# Side-chain substitutions in a nanobody against a putative pre-16S rRNA nuclease

The target is a putative pre-16S rRNA nuclease from Bacteroidota: MGRIIAIDYGRKRTGIAATDILQMIANGVATVPSGEVVKYLSDYISREPVDLFVVGLRKQMNNEPSENMKYVEAFVTHLKRTIPSIPVTYYDERFTSVLAHKAMLEGGLKKKKRQDKGLVDEISAVIILQAYLESKKYQL

The starting nanobody, numbered sequentially along its chain, is: QLQLVESGGGLVQAGGSMRLSCAASRNIDDLLFGWHRQAPGKQRELVAKIALSYTAYADSVKGRFTISRDNTKNTVYLQMNSLKVEDTAVYYCAATEQYSSELYWGQGTQVTVSS

Folding the sequences together gives this model.
């Protein structure tokens, strides 16, 4: 059993969130330079059990690709080549429910109160991960 | 540093009910829990998990099993109803802290469902 990692890939900075080992709660992990993300994840999985990478998709509401989408696809191709042992899935952020978003903000505030480092810089990745977990809450 | 002790297992007829308990050696407010089971010759599988209020179940036990926690007693429960012969297994309690990479295990309790 391992963690689920959500990745909010940006052109310059990438947000990373992880679940606990029982895959129940989303936590902010880091914000790293986007060119270093695959190296960061390679190092992370050497120390932590990981079952899945979830990469956020941000299409416009008219289904046209966002400018960032090309960079996300290139990143995922690199990630799959470098870490082929862990599956990668996309999560389309346009389908995030209002309840998942609200639960995310409440969860993020509780975690921030308990941690020195704020969830603030990783909030997009935590939103992705919480929405993914909510979509799976009736399945193991 | 965390110890978990399961209890409540035993022999029960199919269609019966049983409640398992998992007693922790310390306060559990910040712990996440799972119940796993291992049938003879099979891999250990997660059947139920609980955070503070969020619960999730394996499809094979949905509607029959209920996980719950009583933080004042440092105890987690698994209520098992409508038991089937295929529920026969050793049941293990597991716990982790939100940011820990460690998963703590109890010793297990045997559940045997006879037809």
């Amino acid at each position: 059993m391992g963690r689920i990692i959500a990745i909010d890939y940006g052109r310059k900075r990438t947000g990373i969130a992880a679940t606990d080992i029982l895959q129940m709660i989303a936590n902010g992990v880091a914000t790293v330079p986007s060119g270093e993300v695959v190296k960061y994840l390679s190092d992370y999985i050497s120390r932590e059990p990981v079952d899945l990478f979830v990469v956020g998709l941000r299409k416009q509401m008219n289904n046209e690709p966002s400018e960032n989408m090309k960079y996300v696809e290139a990143f995922v191709t690199h990630l799959k080549r470098t870490i082929p042992s862990i599956p990668v899935t996309y999560y389309d952020e346009r389908f995030t429910s209002v309840l998942a978003h609200k639960a995310m903000l409440e969860g993020g505030l509780k975690k921030k109160k308990r941690q020195d480092k704020g969830l603030v810089d990783e909030i997009s990745a935590v939103i992705i991960l919480q929405a993914y977990l909510e979509s799976k809450k009736y399945q193991l | 540093q965390l110890q978990l002790v399961e209890s409540g297992g035993g022999l029960v007829q199919a269609g019966g009910s049983m409640r398992l308990s998992c007693a922790a050696s310390r306060n559990i407010d910040d712990l996440l829990f799972g119940w796993h089971r291992q049938a003879p010759g099979k891999q250990r599988e997660l059947v139920a998990k609980i955070a503070l209020s969020y619960t999730a179940y394996a499809d094979s036990v949905k509607g029959r099993f209920t996980i719950s926690r009583d933080n004042t007693k440092n105890t987690v429960y698994l209520q098992m109803n409508s038991l089937k012969v295929e529920d026969t297994a050793v049941y293990y309690c597991a716990a982790t802290e939100q940011y820990s990479s460690e998963l703590y295990w109890g010793q297990g309790t045997q559940v045997t469902v006879s037809s």

All structures and effects on binding described here are computed predictions, not laboratory measurements.

## 1. What do Y99H and S101R do together in CDR3?

The pair is predicted to weaken binding, so the starting design remains the current lead. Originally, Y99 hydrogen-bonds to target N27 and rests against target Q115, while S101 grazes target R3, I21 and E48. The candidate has no reliable bound pose, and neither substitution can be singled out.

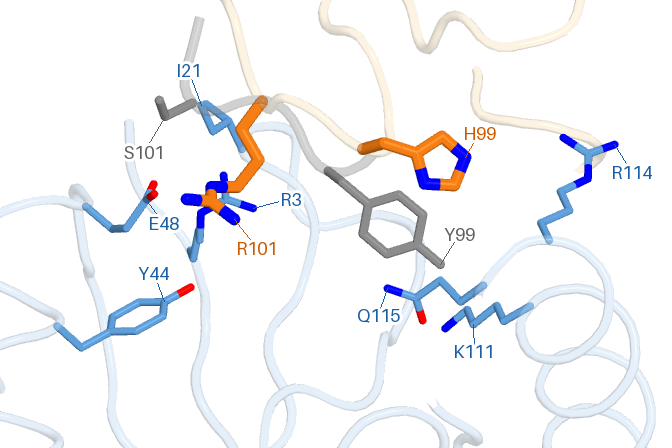
Y99H and S101R are overlaid on the earlier pose near target R3, E48 and Q115, with old side chains gray, new ones orange and target residues blue. These views use one predicted model apiece and draw its polar contacts as dashes; a bond that most other predictions lack is treated as absent in the text.

## 2. How does L32F fare alongside Y99T?

Predicted binding weakens, and both are dropped. L32 in CDR1 normally lies against target D20 and I25, but this candidate cannot be placed with confidence. Phenylalanine might crowd that spot, or the short threonine might lose tyrosine's hold on target N27.

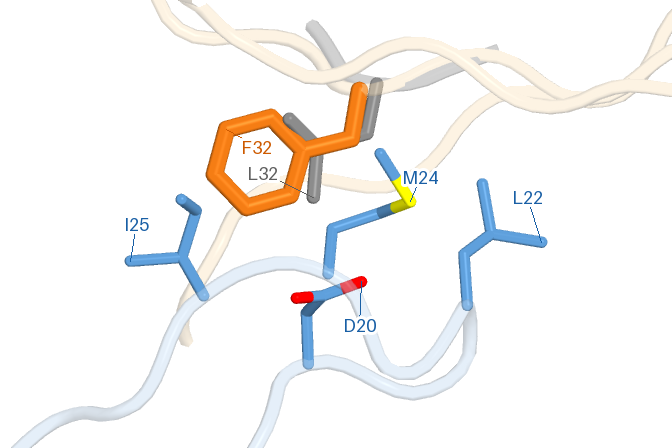
L32F is shown beside target D20, L22, M24 and I25.

## 3. What happens with Y99L alone?

Predicted binding is about the same, and the current lead keeps tyrosine. Leucine gives up the contacts with target N27 and Q115, and the nanobody's Q98 stops packing against N27. However, the L99 backbone hydrogen-bonds to target R3, which may compensate.

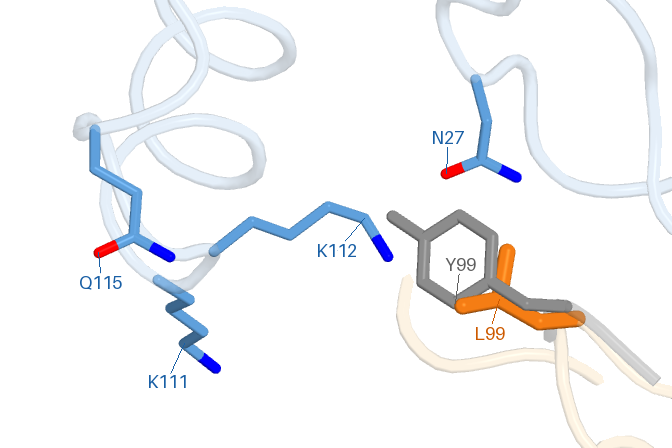
Y99L appears with target N27, K111, K112 and Q115.

## 4. Does Q98V make a difference next door?

It leaves predicted binding essentially unchanged and is not kept. Glutamine sits against target I25 and hydrogen-bonds to target N27, whereas valine only brushes them. That side-chain hydrogen bond therefore seems dispensable.

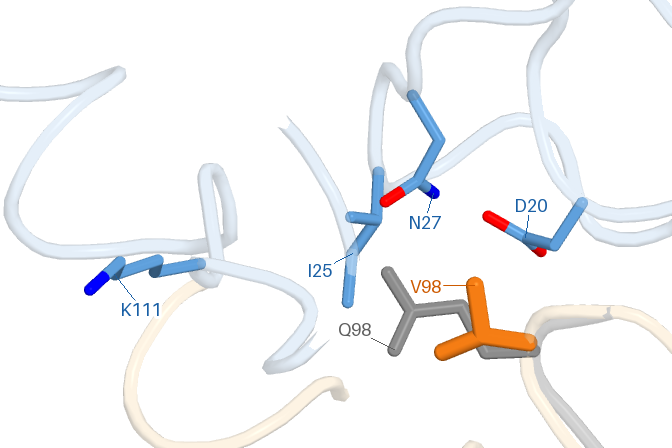
Q98V is drawn near target D20, I25 and N27.

## 5. What follows from K49G in CDR2?

This substitution is predicted to weaken binding, so lysine stays. K49 hydrogen-bonds to the backbone of target L22 and Q23 while lying against target M24 and L140. Glycine offers neither an amino tip nor a hydrocarbon stem, which probably explains why no dependable pose emerges.

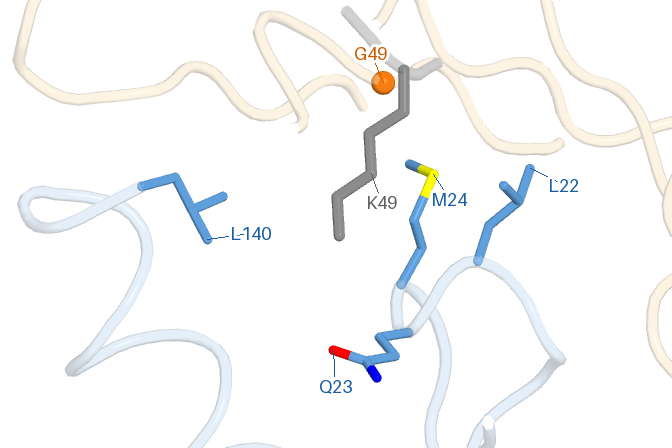
K49G is shown with target L22, Q23, M24 and L140.

## 6. How does CDR3 respond to E102M?

Little changes in predicted binding, and the candidate is set aside. E102 only skims target I21, and methionine finds no lasting partner, so its hydrophobic surface apparently goes unused. The nanobody's Y99 also loses its hydrogen bond to target N27.

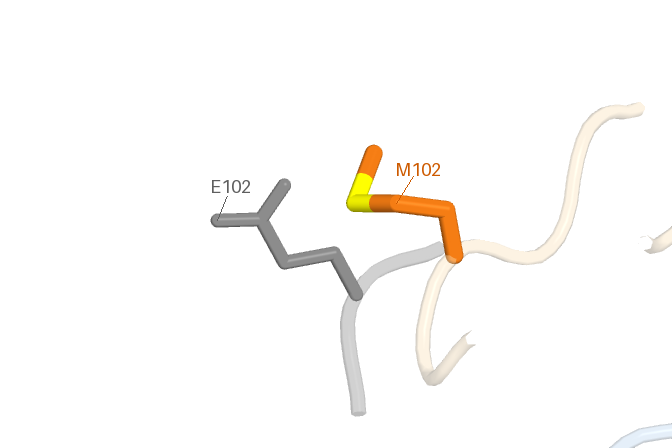
E102M appears with no target residue close enough to draw.

## 7. What does K49W do?

Tryptophan is predicted to weaken binding, and the current lead stands. Lysine's contacts around target L22 to M24 give way to an uncertain pose. Since both a tiny and a bulky replacement fare worse, the site probably favors a slender, flexible hydrogen-bond donor.

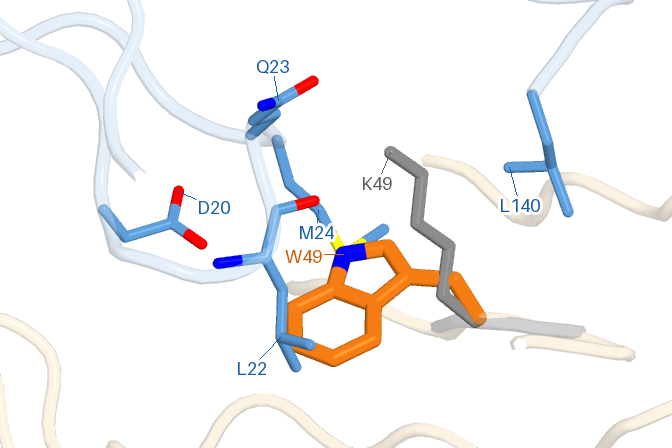
K49W is laid onto the earlier pose beside target L22, Q23, M24 and L140.

## 8. What comes of combining G34M and Y54F?

Predicted binding holds roughly level, and neither is carried forward. M34 in CDR1 packs against target L22, which glycine hardly reaches. F54 in CDR2 keeps tyrosine's contact with target M24 but loses target K137.

Elsewhere in the nanobody, K62 loses its hydrogen bond to the backbone of target Y138, and Q98 its packing against target N27. Gains and losses may cancel.

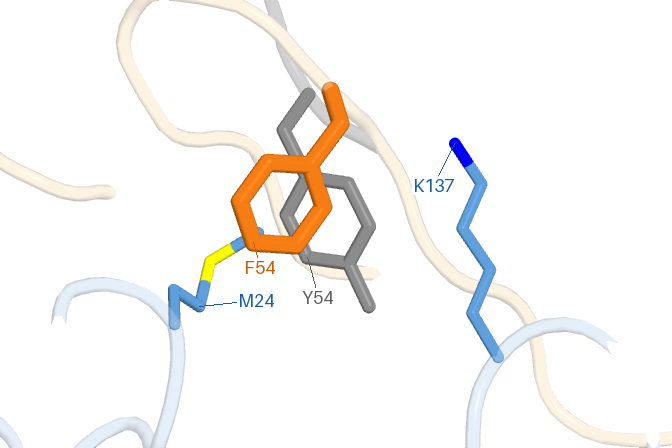
Y54F is shown next to target M24 and K137.

## 9. How does Y54K compare?

Lysine is predicted to strengthen binding, and this candidate becomes the current lead. Tyrosine rests against target M24 and K137, while lysine makes only glancing contact with target M24 and E134. Packing does not explain the gain, though a positive charge near the acidic E134 might help.

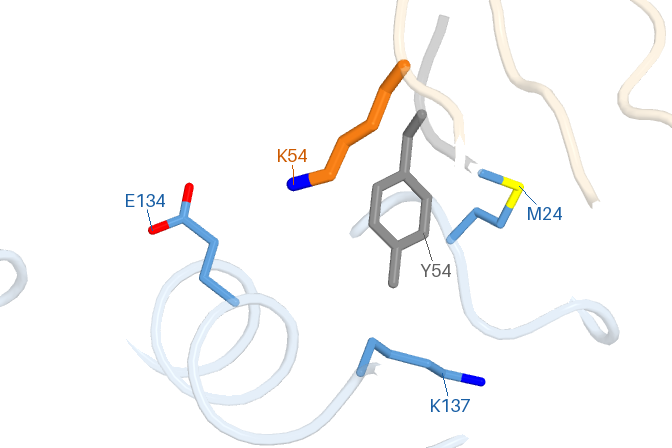
Y54K is drawn with target M24, E134 and K137.

## 10. What about L32K in CDR1?

It is predicted to weaken binding sharply, so leucine stays. The contacts with target D20 and I25 are replaced by an unreliable pose. Although the acidic D20 might look like a partner for lysine, its neighbors are largely hydrophobic, and burying a charge among them is probably costly.

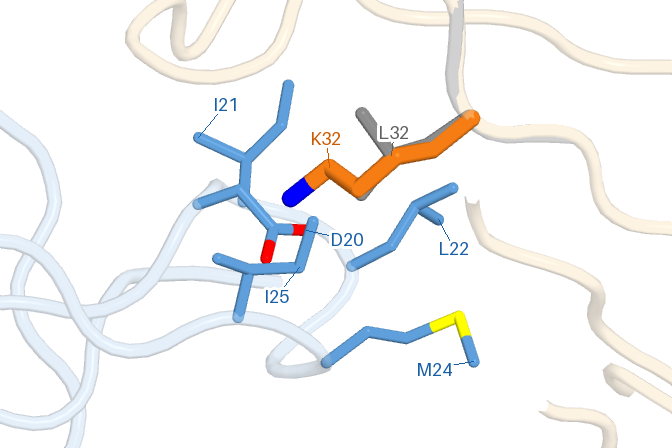
L32K is overlaid on the earlier pose among target D20, I21, L22, M24 and I25.

## 11. What does S101R do by itself?

Predicted binding weakens greatly, and the substitution is rejected. In the current lead, S101 hydrogen-bonds to target R3 and E48, whereas the arginine candidate has no convincing placement. Arginine may be too large here or be repelled by target R3. It could also have contributed to the first candidate's result.

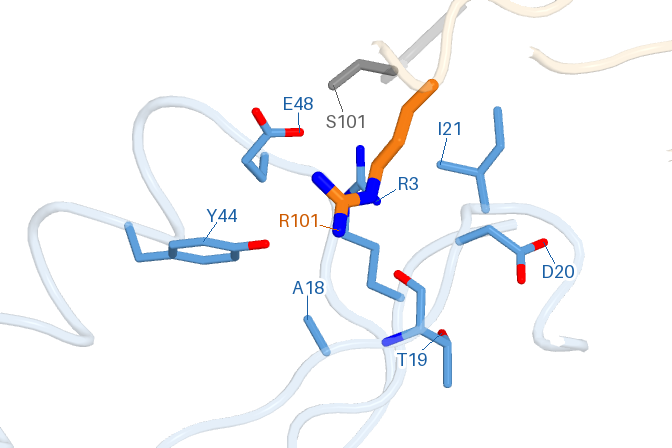
S101R is laid onto the earlier pose near target R3, I21 and E48.

## 12. What is the effect of A56R in CDR2?

Arginine is predicted to strengthen binding and joins Y54K in the current lead. Alanine scarcely reaches target L140, but arginine lies against target M24, K137 and L140. None of these is acidic, so the benefit probably comes from the longer side chain's reach and packing.

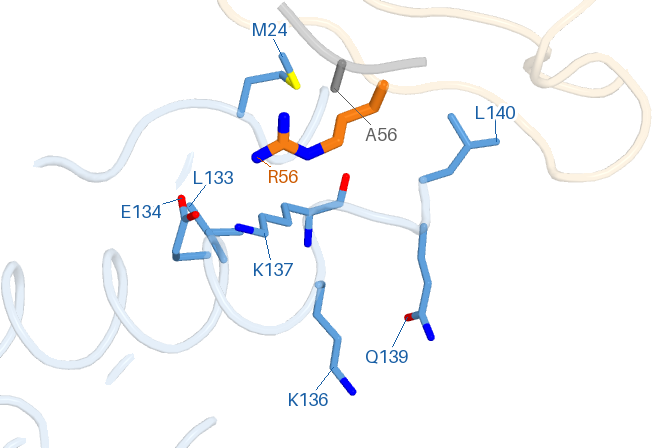
A56R appears with target residues including M24, K137 and L140.

## 13. How do L32V and L52Y behave as a pair?

Together they are predicted to strengthen binding, and both enter the current lead. V32 keeps leucine's contacts with target D20 and M24 but trades I25 for L22. In CDR2, Y52 now covers target I25, where L52 has no stable contact. The nanobody's Q98 also gains a backbone hydrogen bond to target R3.

The pair may cover this hydrophobic loop more fully, though their separate contributions are unknown.

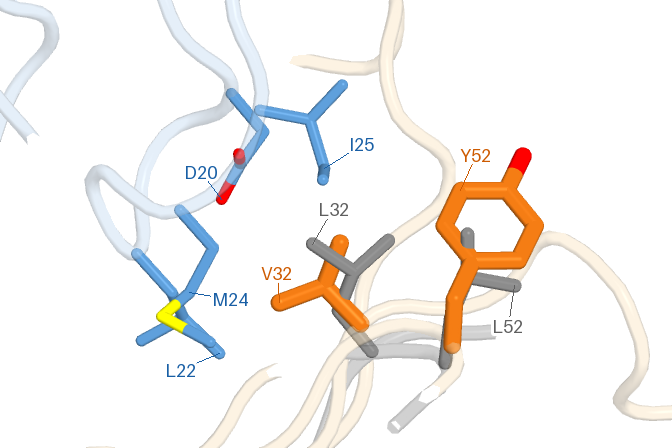
L32V and L52Y are shown with target D20, L22, M24 and I25.

## 14. Where do K54V and Y57W take CDR2?

The combination is predicted to weaken binding and is discarded. In the current lead, K54 rests against target M24 and hydrogen-bonds to its backbone; valine keeps only the packing. Y57 grazes target Q139 and L140, and tryptophan grazes just L140.

The nanobody's Y52 gains contact with target G107, and its S53 a hydrogen bond to target E106. Meanwhile, its R56 loses target L140, and its K62 the bond to the backbone of target Y138. The losses seem to outweigh the gains, but either substitution could be responsible.

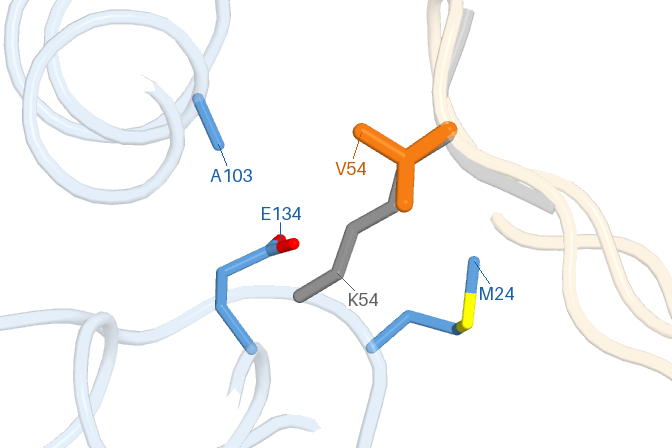
K54V is shown near target M24, A103 and E134, with the old binder laid onto the new pose.

## 15. Does D29I matter in CDR1?

Predicted binding stays about where it is, and the current lead keeps aspartate. Neither side chain makes steady contact with the target, which probably explains why such different chemistry has so little effect.

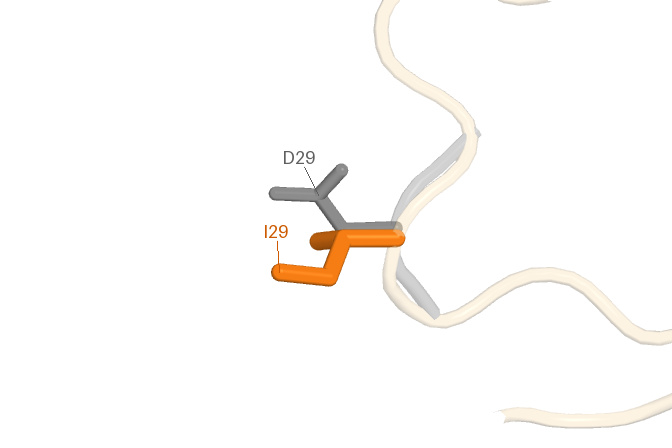
D29I is shown with no target residue near enough to draw.

## What does this target want from a binder?

The best design is candidate 13, which carries L32V, L52Y, Y54K and A56R. Its interface is confidently modelled, and it is predicted to bind far better than the starting nanobody.

Its sequence is: QLQLVESGGGLVQAGGSMRLSCAASRNIDDLVFGWHRQAPGKQRELVAKIAYSKTRYADSVKGRFTISRDNTKNTVYLQMNSLKVEDTAVYYCAATEQYSSELYWGQGTQVTVSS

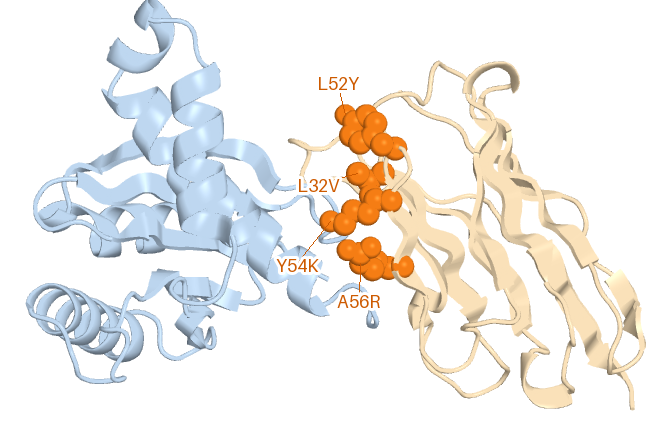
The final complex shows the target in pale blue and the nanobody in pale orange, with side chains that differ from the start as orange spheres.

The predictions favor a binder that surrounds the target's largely hydrophobic loop from D20 to I25. The nanobody does this with V32, A51, Y52, T96 and L103, and position 32 appears to suit a modest aliphatic side chain. Long, flexible, basic side chains are favored nearby: K49 and K54 hydrogen-bond to the loop's backbone, while R56 spans target M24, K137 and L140.

At the edges, framework L46 meets target M1 and L140, and framework K62 bonds to the backbone of target Y138. The CDR3 backbone from Q98 to S100 engages target R3. The side chains of Q98 and Y99 bond to target N27, although Q98V and Y99L are each tolerated.

The predictions argue against lysine at nanobody position 32, glycine or tryptophan in place of K49, and arginine in place of the small, polar S101. They also disfavor K54V paired with Y57W, and show no gain from hydrophobic side chains at positions 29 and 102, which have little contact with the target.